Interviewer: What is the target?

Designer: A single-stranded DNA-binding protein from an unclassified Nocardioides, possibly just one domain of it. Every structure and binding effect discussed here is computed, not measured.

Interviewer: The target sequence is: MSANTVRLVGRLSEAPAERVLPSDAVMCTFALVVDRLDTQLVSRQRVDVLPCVAWSGRVRRQARGWSAGDVIEISGALRKRFFRTKTGATGSRMEVEVATARRLRKVAA

The starting minibinder is: EHVMEIESASLKLVGNKAYISIKISVDGKEYEYDFKNVDPVKSEEGVYLAKAKIGKVTVDADVDENENELYIEVDFDGLFDTKTIPLKDVDIIR

Predicted structure:
Amino acid sequence: MSANTVRLVGRLSEAPAERVLPSDAVMCTFALVVDRLDTQLVSRQRVDVLPCVAWSGRVRRQARGWSAGDVIEISGALRKRFFRTKTGATGSRMEVEVATARRLRKVAA
Amino acid sequence: EHVMEIESASLKLVGNKAYISIKISVDGKEYEYDFKNVDPVKSEEGVYLAKAKIGKVTVDADVDENENELYIEVDFDGLFDTKTIPLKDVDIIR
């Protein structure tokens, strides 16, 4: 038995981007800005900027309506993506793979 | 600070029209809205989008038959809330 669940609430720094991959899969990416709690201020960093990725048509349709400043709630999983660096070493990066999303606040037009 | 919450929502697709019912609370008081004869837009196979307005109340609905979900956004005079509802609470008649 294992568990890998993430729930985040944050604001968008900019509108999400879509990219069509060589496989014809459509990838939606965005960065979610999440405030840090005041209870552990051991550094000057006040926020985390967390990379998110979504593959489903449902989440991508929602994301097309999002704008910078909107507050989004997501649920999903942490995924570790591996890649080769230019020197041949193996690099990795953590990102949140979004399963569900909803807009909590819409910036007024 | 004012708060609006979606208490419940339902959607019925009959022929080429959508009928959306919402129950919301605003600062603890309940309101009901029925949006009738809304023209849905087919976004892709199995996906229908419907938008409607009564006065200062706007509803945006996304019916996804592939994921079996209804996603609703409600704007009540600038107050905003959203909800995802299983399609078992949605009637679709083709």
């Amino acid at each position: 038995m294992s568990a890998n669940t993430v729930r985040l609430v944050g604001r968008l720094s900019e509108a999400p981007a879509e990219r069509v991959l060589p496989s014809d899969a459509v990838m939606c990416t965005f960065a979610l800005v999440v405030d840090r709690l005041d209870t552990q201020l051991v550094s000057r960093q006040r926020v985390d900027v967390l990379p998110c990725v979504a593959w489903s048509g449902r989440v991508r349709r929602q994301a097309r309506g999002w704008s910078a400043g909107d507050v989004i709630e997501i649920s999903g999983a942490l995924r570790k993506r591996f890649f080769r660096t230019k020197t041949g070493a193996t690099g990795s990066r953590m990102e949140v793979e979004v399963a569900t999303a909803r807009r909590l606040r819409k910036v007024a037009a | 600070e004012h708060v609006m919450e979606i208490e419940s929502a339902s959607l019925k697709l009959v022929g080429n029209k959508a009928y959306i019912s919402i129950k919301i609370s605003v600062d603890g008081k309940e309101y009901e809205y029925d949006f009738k004869n809304v023209d849905p837009v087919k976004s892709e196979e199995g996906v229908y989008l419907a938008k409607a307005k009564i006065g200062k109340v706007t509803v945006d609905a996304d019916v996804d038959e592939n994921e079996n979900e209804l996603y609703i956004e409600v704007d009540f005079d600038g107050l905003f809330d959203t909800k995802t509802i299983p399609l078992k609470d949605v009637d679709i008649i083709r």

Where is the site?

Designer: It spans the target's helical R58, R61 and Q62, a strand from A101 to R105, and loop residues S56 and K106. Arginines make it strongly positive. Mutations always refer to the binder.

Interviewer: How does a variant with S43A, E69A and T82S fare?

Designer: It is predicted to bind better and becomes the running best. A43 loses a faint contact with target R61. A69 still rests against target R58, without the salt bridge. S82 keeps hydrogen bonds to the target's R102 and R103 but sheds other contacts there. These losses don't explain the gain.

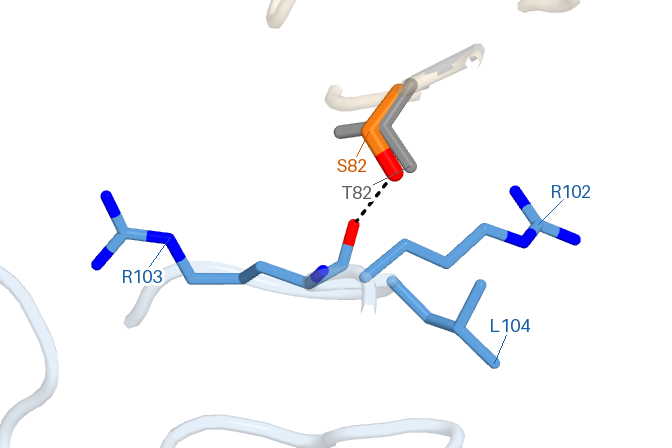
T82S beside target R102, R103 and L104, with the old side chain gray, the new orange and the target blue. These views use one predicted model apiece and draw its polar contacts as dashes; the text goes by what most predictions agree on, which may be fewer bonds.

Interviewer: And E44Q with D81R?

Designer: Predicted affinity decreases, so both are dropped. The binder's strand residues E44 and D81 lose their salt bridges to target R61 and R102, respectively. Putting an arginine near this positive surface may add repulsion.

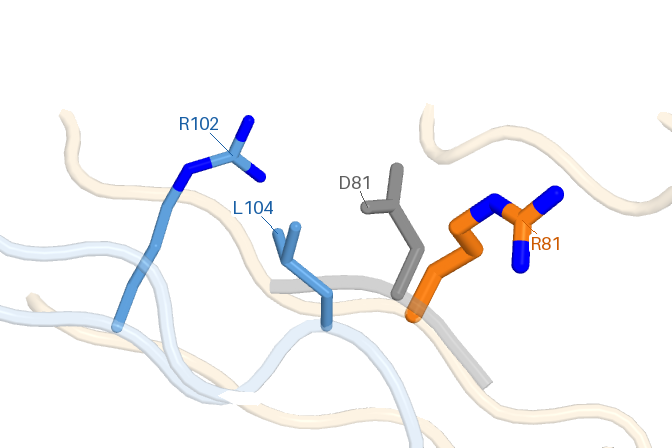
D81R with target R102 and L104.

Interviewer: What about E44D and T84V?

Designer: They are predicted to be harmless, but aren't kept. The shorter D44 no longer reaches target R61, while V84 grazes target R58 and T100 to R102. Binder E67 gains hydrogen bonds to target S56 and R58, perhaps compensating.

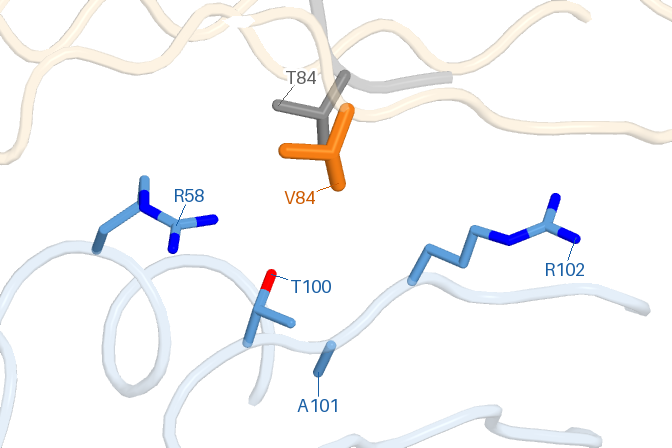
T84V with target R58, T100, A101 and R102.

Interviewer: Suppose we combine A69S, L70V and F80S?

Designer: The calculation favors that, making it the running best. S69 hydrogen-bonds to target R58, which V70 brushes and binder D62 now engages with a salt bridge and hydrogen bond. On strand 8, S80 covers less target than phenylalanine did but bonds backbone to backbone with L104. Binder Y71 lets go of target R102 and R103. Small residues may allow a closer fit, though no mutation is isolated.

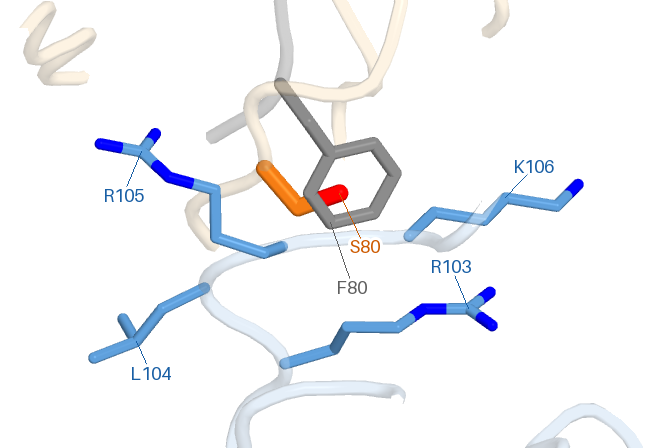
F80S against target R103 to K106.

Interviewer: What do D64Q, E67D and S80L do?

Designer: Predicted affinity decreases sharply, and they are discarded. Q64 trades a salt bridge to target R61 for a hydrogen bond, and the loop's D67 loses its bridge to R58. L80 touches more target, but backbone bonds from binder 80 to target L104 and binder G78 to target K106 disappear. Extra bulk may pry the strands apart.

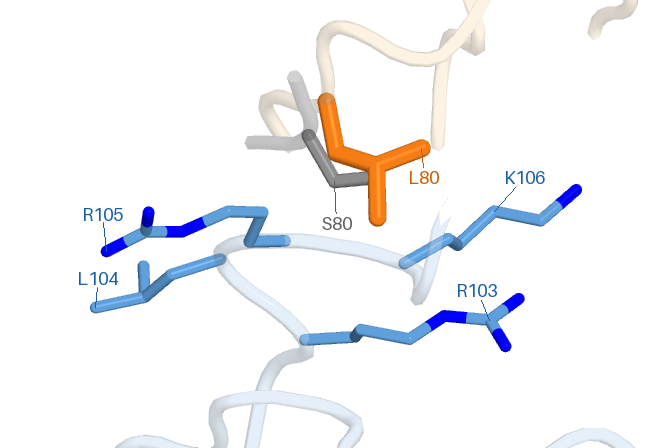
S80L against target R103 to K106.

Interviewer: How about E1K, E44V and G78L?

Designer: Predicted binding is essentially unchanged, so the running best stands. K1 and V44 give up salt bridges to target R105 and R61. The loop's L78 keeps the backbone bond to target K106 and leans on K106 and A108, while binder D75 gains a bridge to K106. Gains may offset losses.

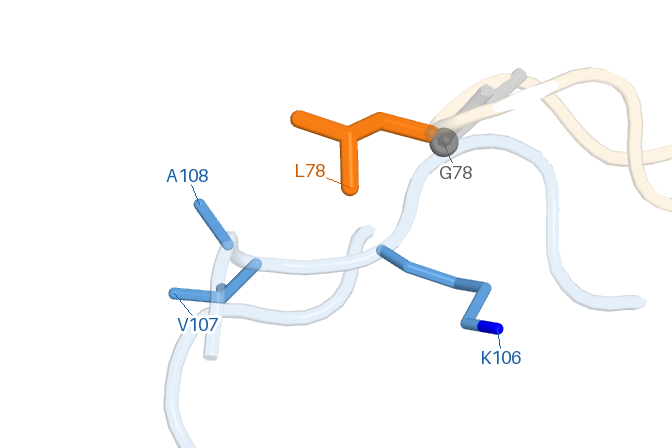
G78L with target K106, V107 and A108.

Interviewer: And E73D together with D81V?

Designer: That variant underperforms badly in silico and is dropped. On strand 7, D73 keeps the charge but apparently lacks the reach to bridge to target R103. Uncharged V81 cannot bridge to R102. Binder Y71 also loses its bond to the target's A101 backbone.

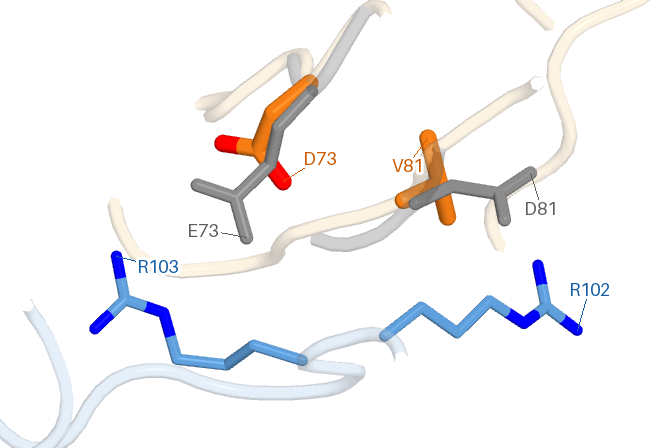
D81V and E73D with target R102 and R103.

Interviewer: What happens with G78Q and D81E?

Designer: The calculation is indifferent, and neither is kept. Q78 preserves the backbone bond to target K106 and touches A108, while E81 preserves the salt bridge to R102. Position 81 seems to accept either acid.

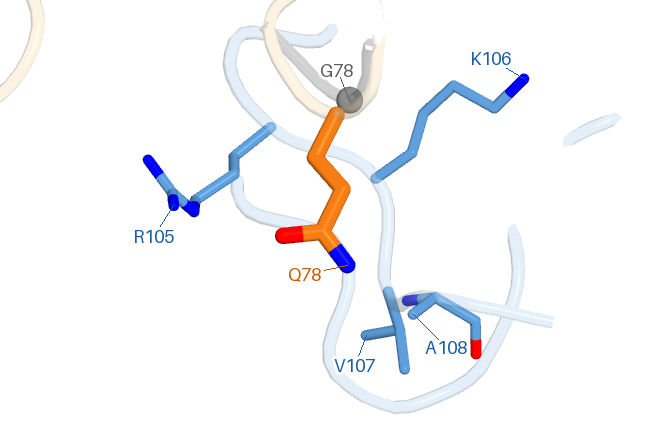
G78Q with target R105 to A108.

Interviewer: Take E44K, E67F and D75E.

Designer: They are strongly disfavored by the calculation and discarded. No reliable complex emerges, so new contacts are unknown. The acids that bridged to target R61 and R58 become a lysine and an uncharged ring, plausibly poor partners for arginines. D75 had only grazed target K106.

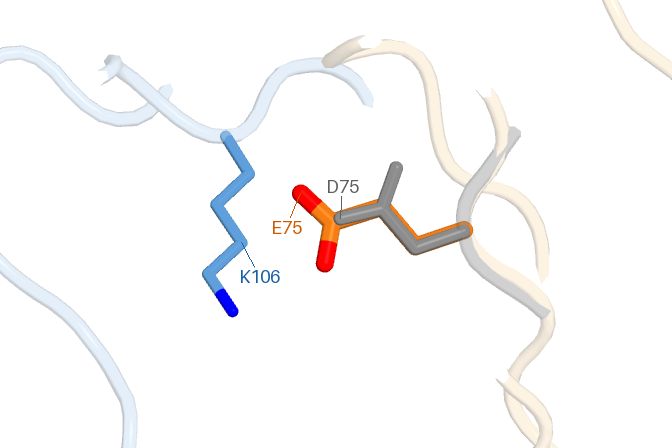
D75E near target K106, laid onto the earlier design's pose.

Interviewer: What of D62E, S69E and D75T?

Designer: This variant is predicted to bind much worse and isn't kept. E62 still bridges to target R58 and R61, E69 bridges to R58, and T75 touches K106. Yet the hydrogen bonds from binder 62 and 69 to R58 vanish, suggesting that close fit matters more than added charge.

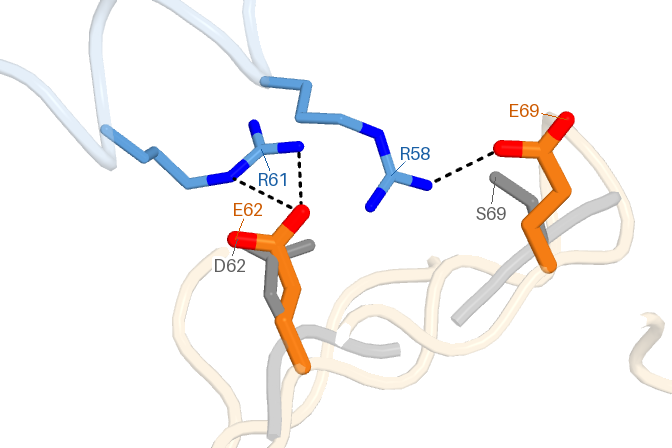
D62E and S69E with target R58 and R61.

Interviewer: And V47Y, D62E and D64V?

Designer: Predicted affinity falls steeply, so they are dropped. The binder's placement becomes uncertain. All three original residues met target R61, so a bulkier 47, a longer 62 and an uncharged 64 may disrupt its cradle.

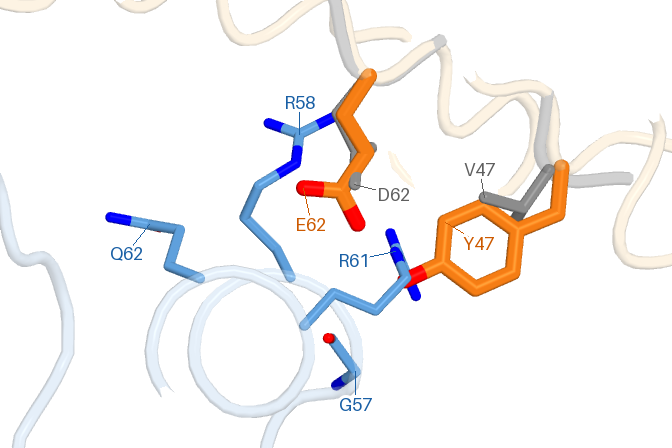
D62E and V47Y with target G57, R58, R61 and Q62, laid onto the earlier pose.

Interviewer: How do V47D, D62Q and S80D compare?

Designer: They are predicted to be very harmful and are set aside, with no trustworthy docking. Q62 removes the charge that paired with target R58 and R61, and acids replace V47 beside R61 and S80 beside L104. Extra acids apparently don't suffice, even on a positive target.

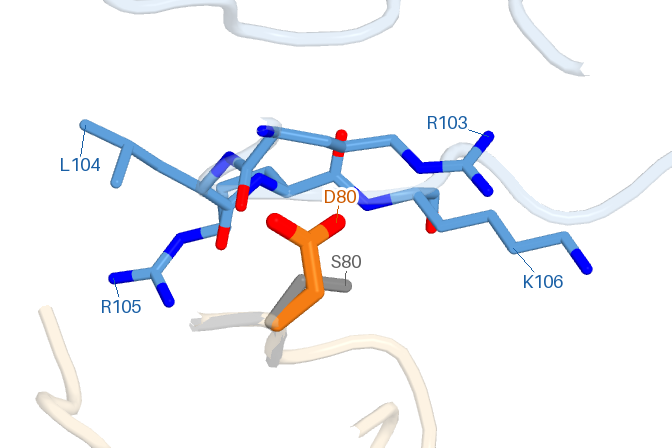
S80D with target R103 to K106, laid onto the earlier pose.

Interviewer: What about E44Q, Y71F and E73G?

Designer: The calculation strongly disfavors them, and none is kept. The complex is too uncertain to read. Gone are the acids that paired with target R61 and R103, and the hydroxyl of a tyrosine that hydrogen-bonded to Q62 and A101. The effects can't be separated here.

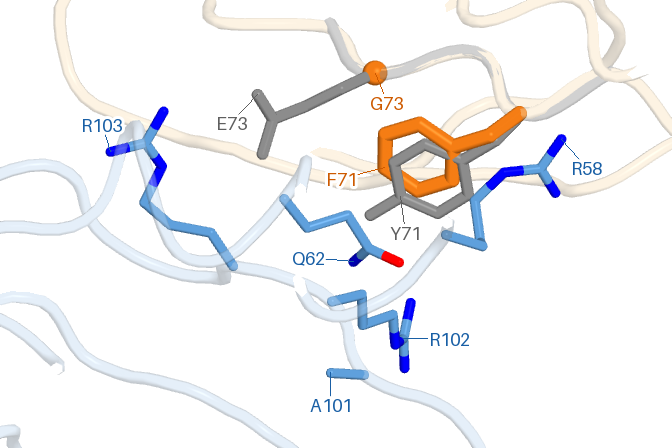
Y71F and E73G with target R58, Q62 and A101 to R103, laid onto the earlier pose.

Interviewer: Then Y71G, G78W and S80W?

Designer: These underperform severely in silico and are dropped, yielding no dependable binding mode. G71 removes the ring that lay against target R58 and Q62. The tryptophans may crowd the backbone pairing with target L104 and K106.

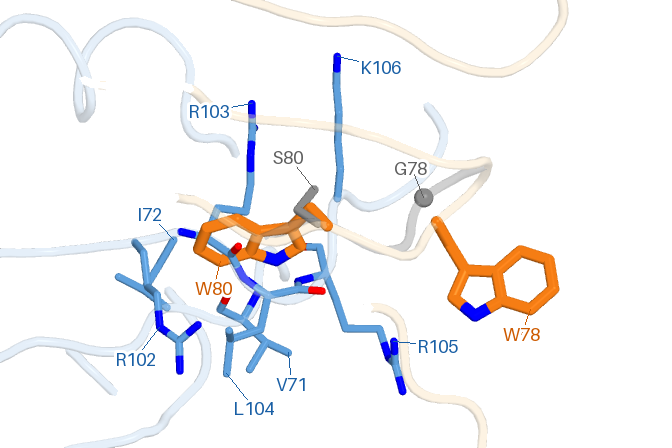
S80W and G78W with target V71, I72 and R102 to K106, laid onto the earlier pose.

Interviewer: How does the binder take E67Q, S69E and D81P?

Designer: It is predicted to bind far worse, so the running best stays. No convincing arrangement appears. E67 and S69 both held target R58, and D81 bridged to R102. Proline also lacks a backbone NH and could distort strand 8.

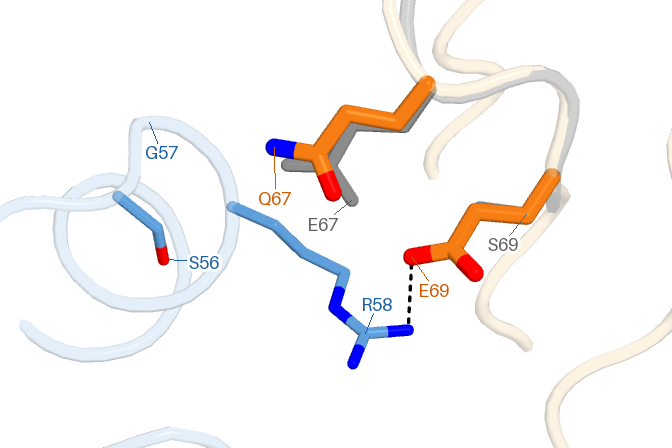
S69E and E67Q with target S56, G57 and R58.

Interviewer: And D62M, D64P and E73R?

Designer: Predicted affinity plunges, and they are discarded. The interface can't be modelled with confidence. These mutations remove acids that paired with target R58, R61 and R103, and R73 would likely face a like charge.

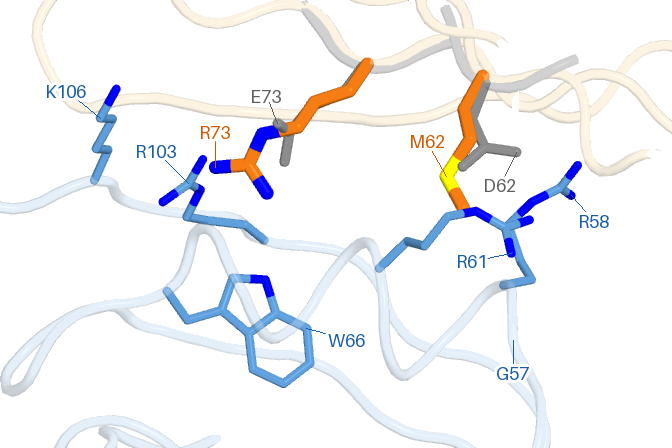
D62M and E73R with target G57, R58, R61, W66, R103 and K106, laid onto the earlier pose.

Interviewer: What do Y33F, S69E and S80Y bring?

Designer: A large decrease in predicted affinity, so none is kept. Position 33 stays off the interface. Y80 touches more target and retains the backbone bond to L104. E69 swaps hydrogen bonds to target R58 for a salt bridge, while binder D62 loses R58 entirely, which may be the costlier change.

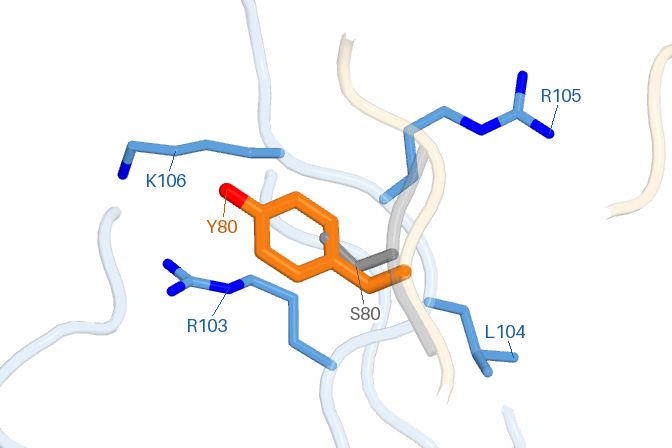
S80Y against target R103 to K106.

Interviewer: What about V70A and Y71F?

Designer: This variant outperforms in silico and becomes the running best. A70, like valine, just brushes target R58. F71 keeps the ring against R58 and Q62 but loses the hydrogen bonds to Q62 and A101. The hydroxyl therefore seems dispensable, though the contacts don't explain the gain.

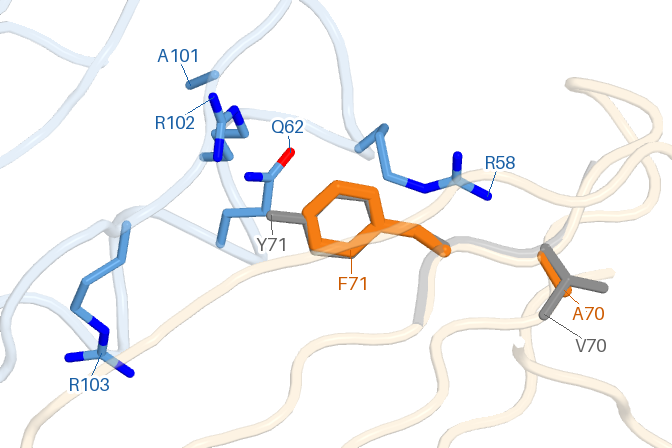
Y71F and V70A with target R58, Q62 and A101 to R103.

Interviewer: And E73R, L79I and D81Y?

Designer: They are predicted to be highly harmful and are dropped. No credible complex forms. The acids that bridged to target R103 and R102 are gone, one replaced by a probably repulsive arginine, and L79, which lay against R105, changes shape.

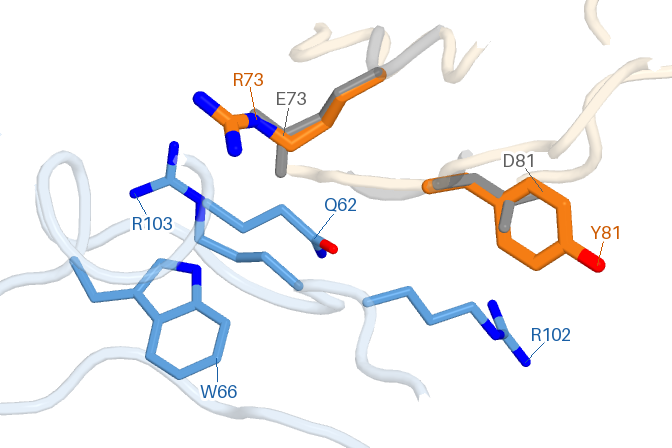
E73R and D81Y with target Q62, W66, R102 and R103, laid onto the earlier pose.

Interviewer: Which design comes out best overall?

Designer: The one carrying S43A, E69S, L70A, Y71F, F80S and T82S relative to the start. It is predicted to bind far better, with a confidently modelled interface.

Its sequence is: EHVMEIESASLKLVGNKAYISIKISVDGKEYEYDFKNVDPVKAEEGVYLAKAKIGKVTVDADVDENENSAFIEVDFDGLSDSKTIPLKDVDIIR

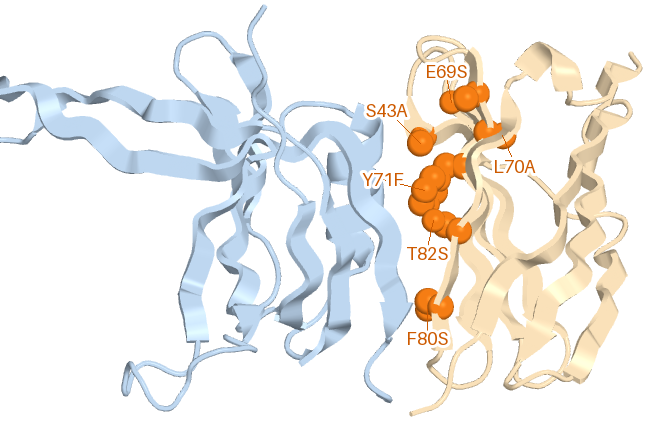
The final complex, target pale blue and binder pale orange, with side chains that differ from the start as orange spheres.

Interviewer: So what does this target want from a binder?

Designer: The predictions favor well-placed acids: binder D62 between target R58 and R61, D64 beside R61, E73 at R103, and either acid at 81 for R102. They favor serine at 69 to hydrogen-bond with R58, an aromatic ring at 71 against R58 and Q62, and modest hydrophobic residues, V47 and L79, against R61 and R105. A small S80 goes with backbone pairing to target L104, while position 78 pairs with K106 and tolerates glycine, leucine or glutamine. The acid at 44 seems expendable.

They disfavor variants that remove or reverse the central acids, change their length at 62 or 73, put glutamate in place of S69, or enlarge S80. Because mutations always come in groups, each preference remains an inference.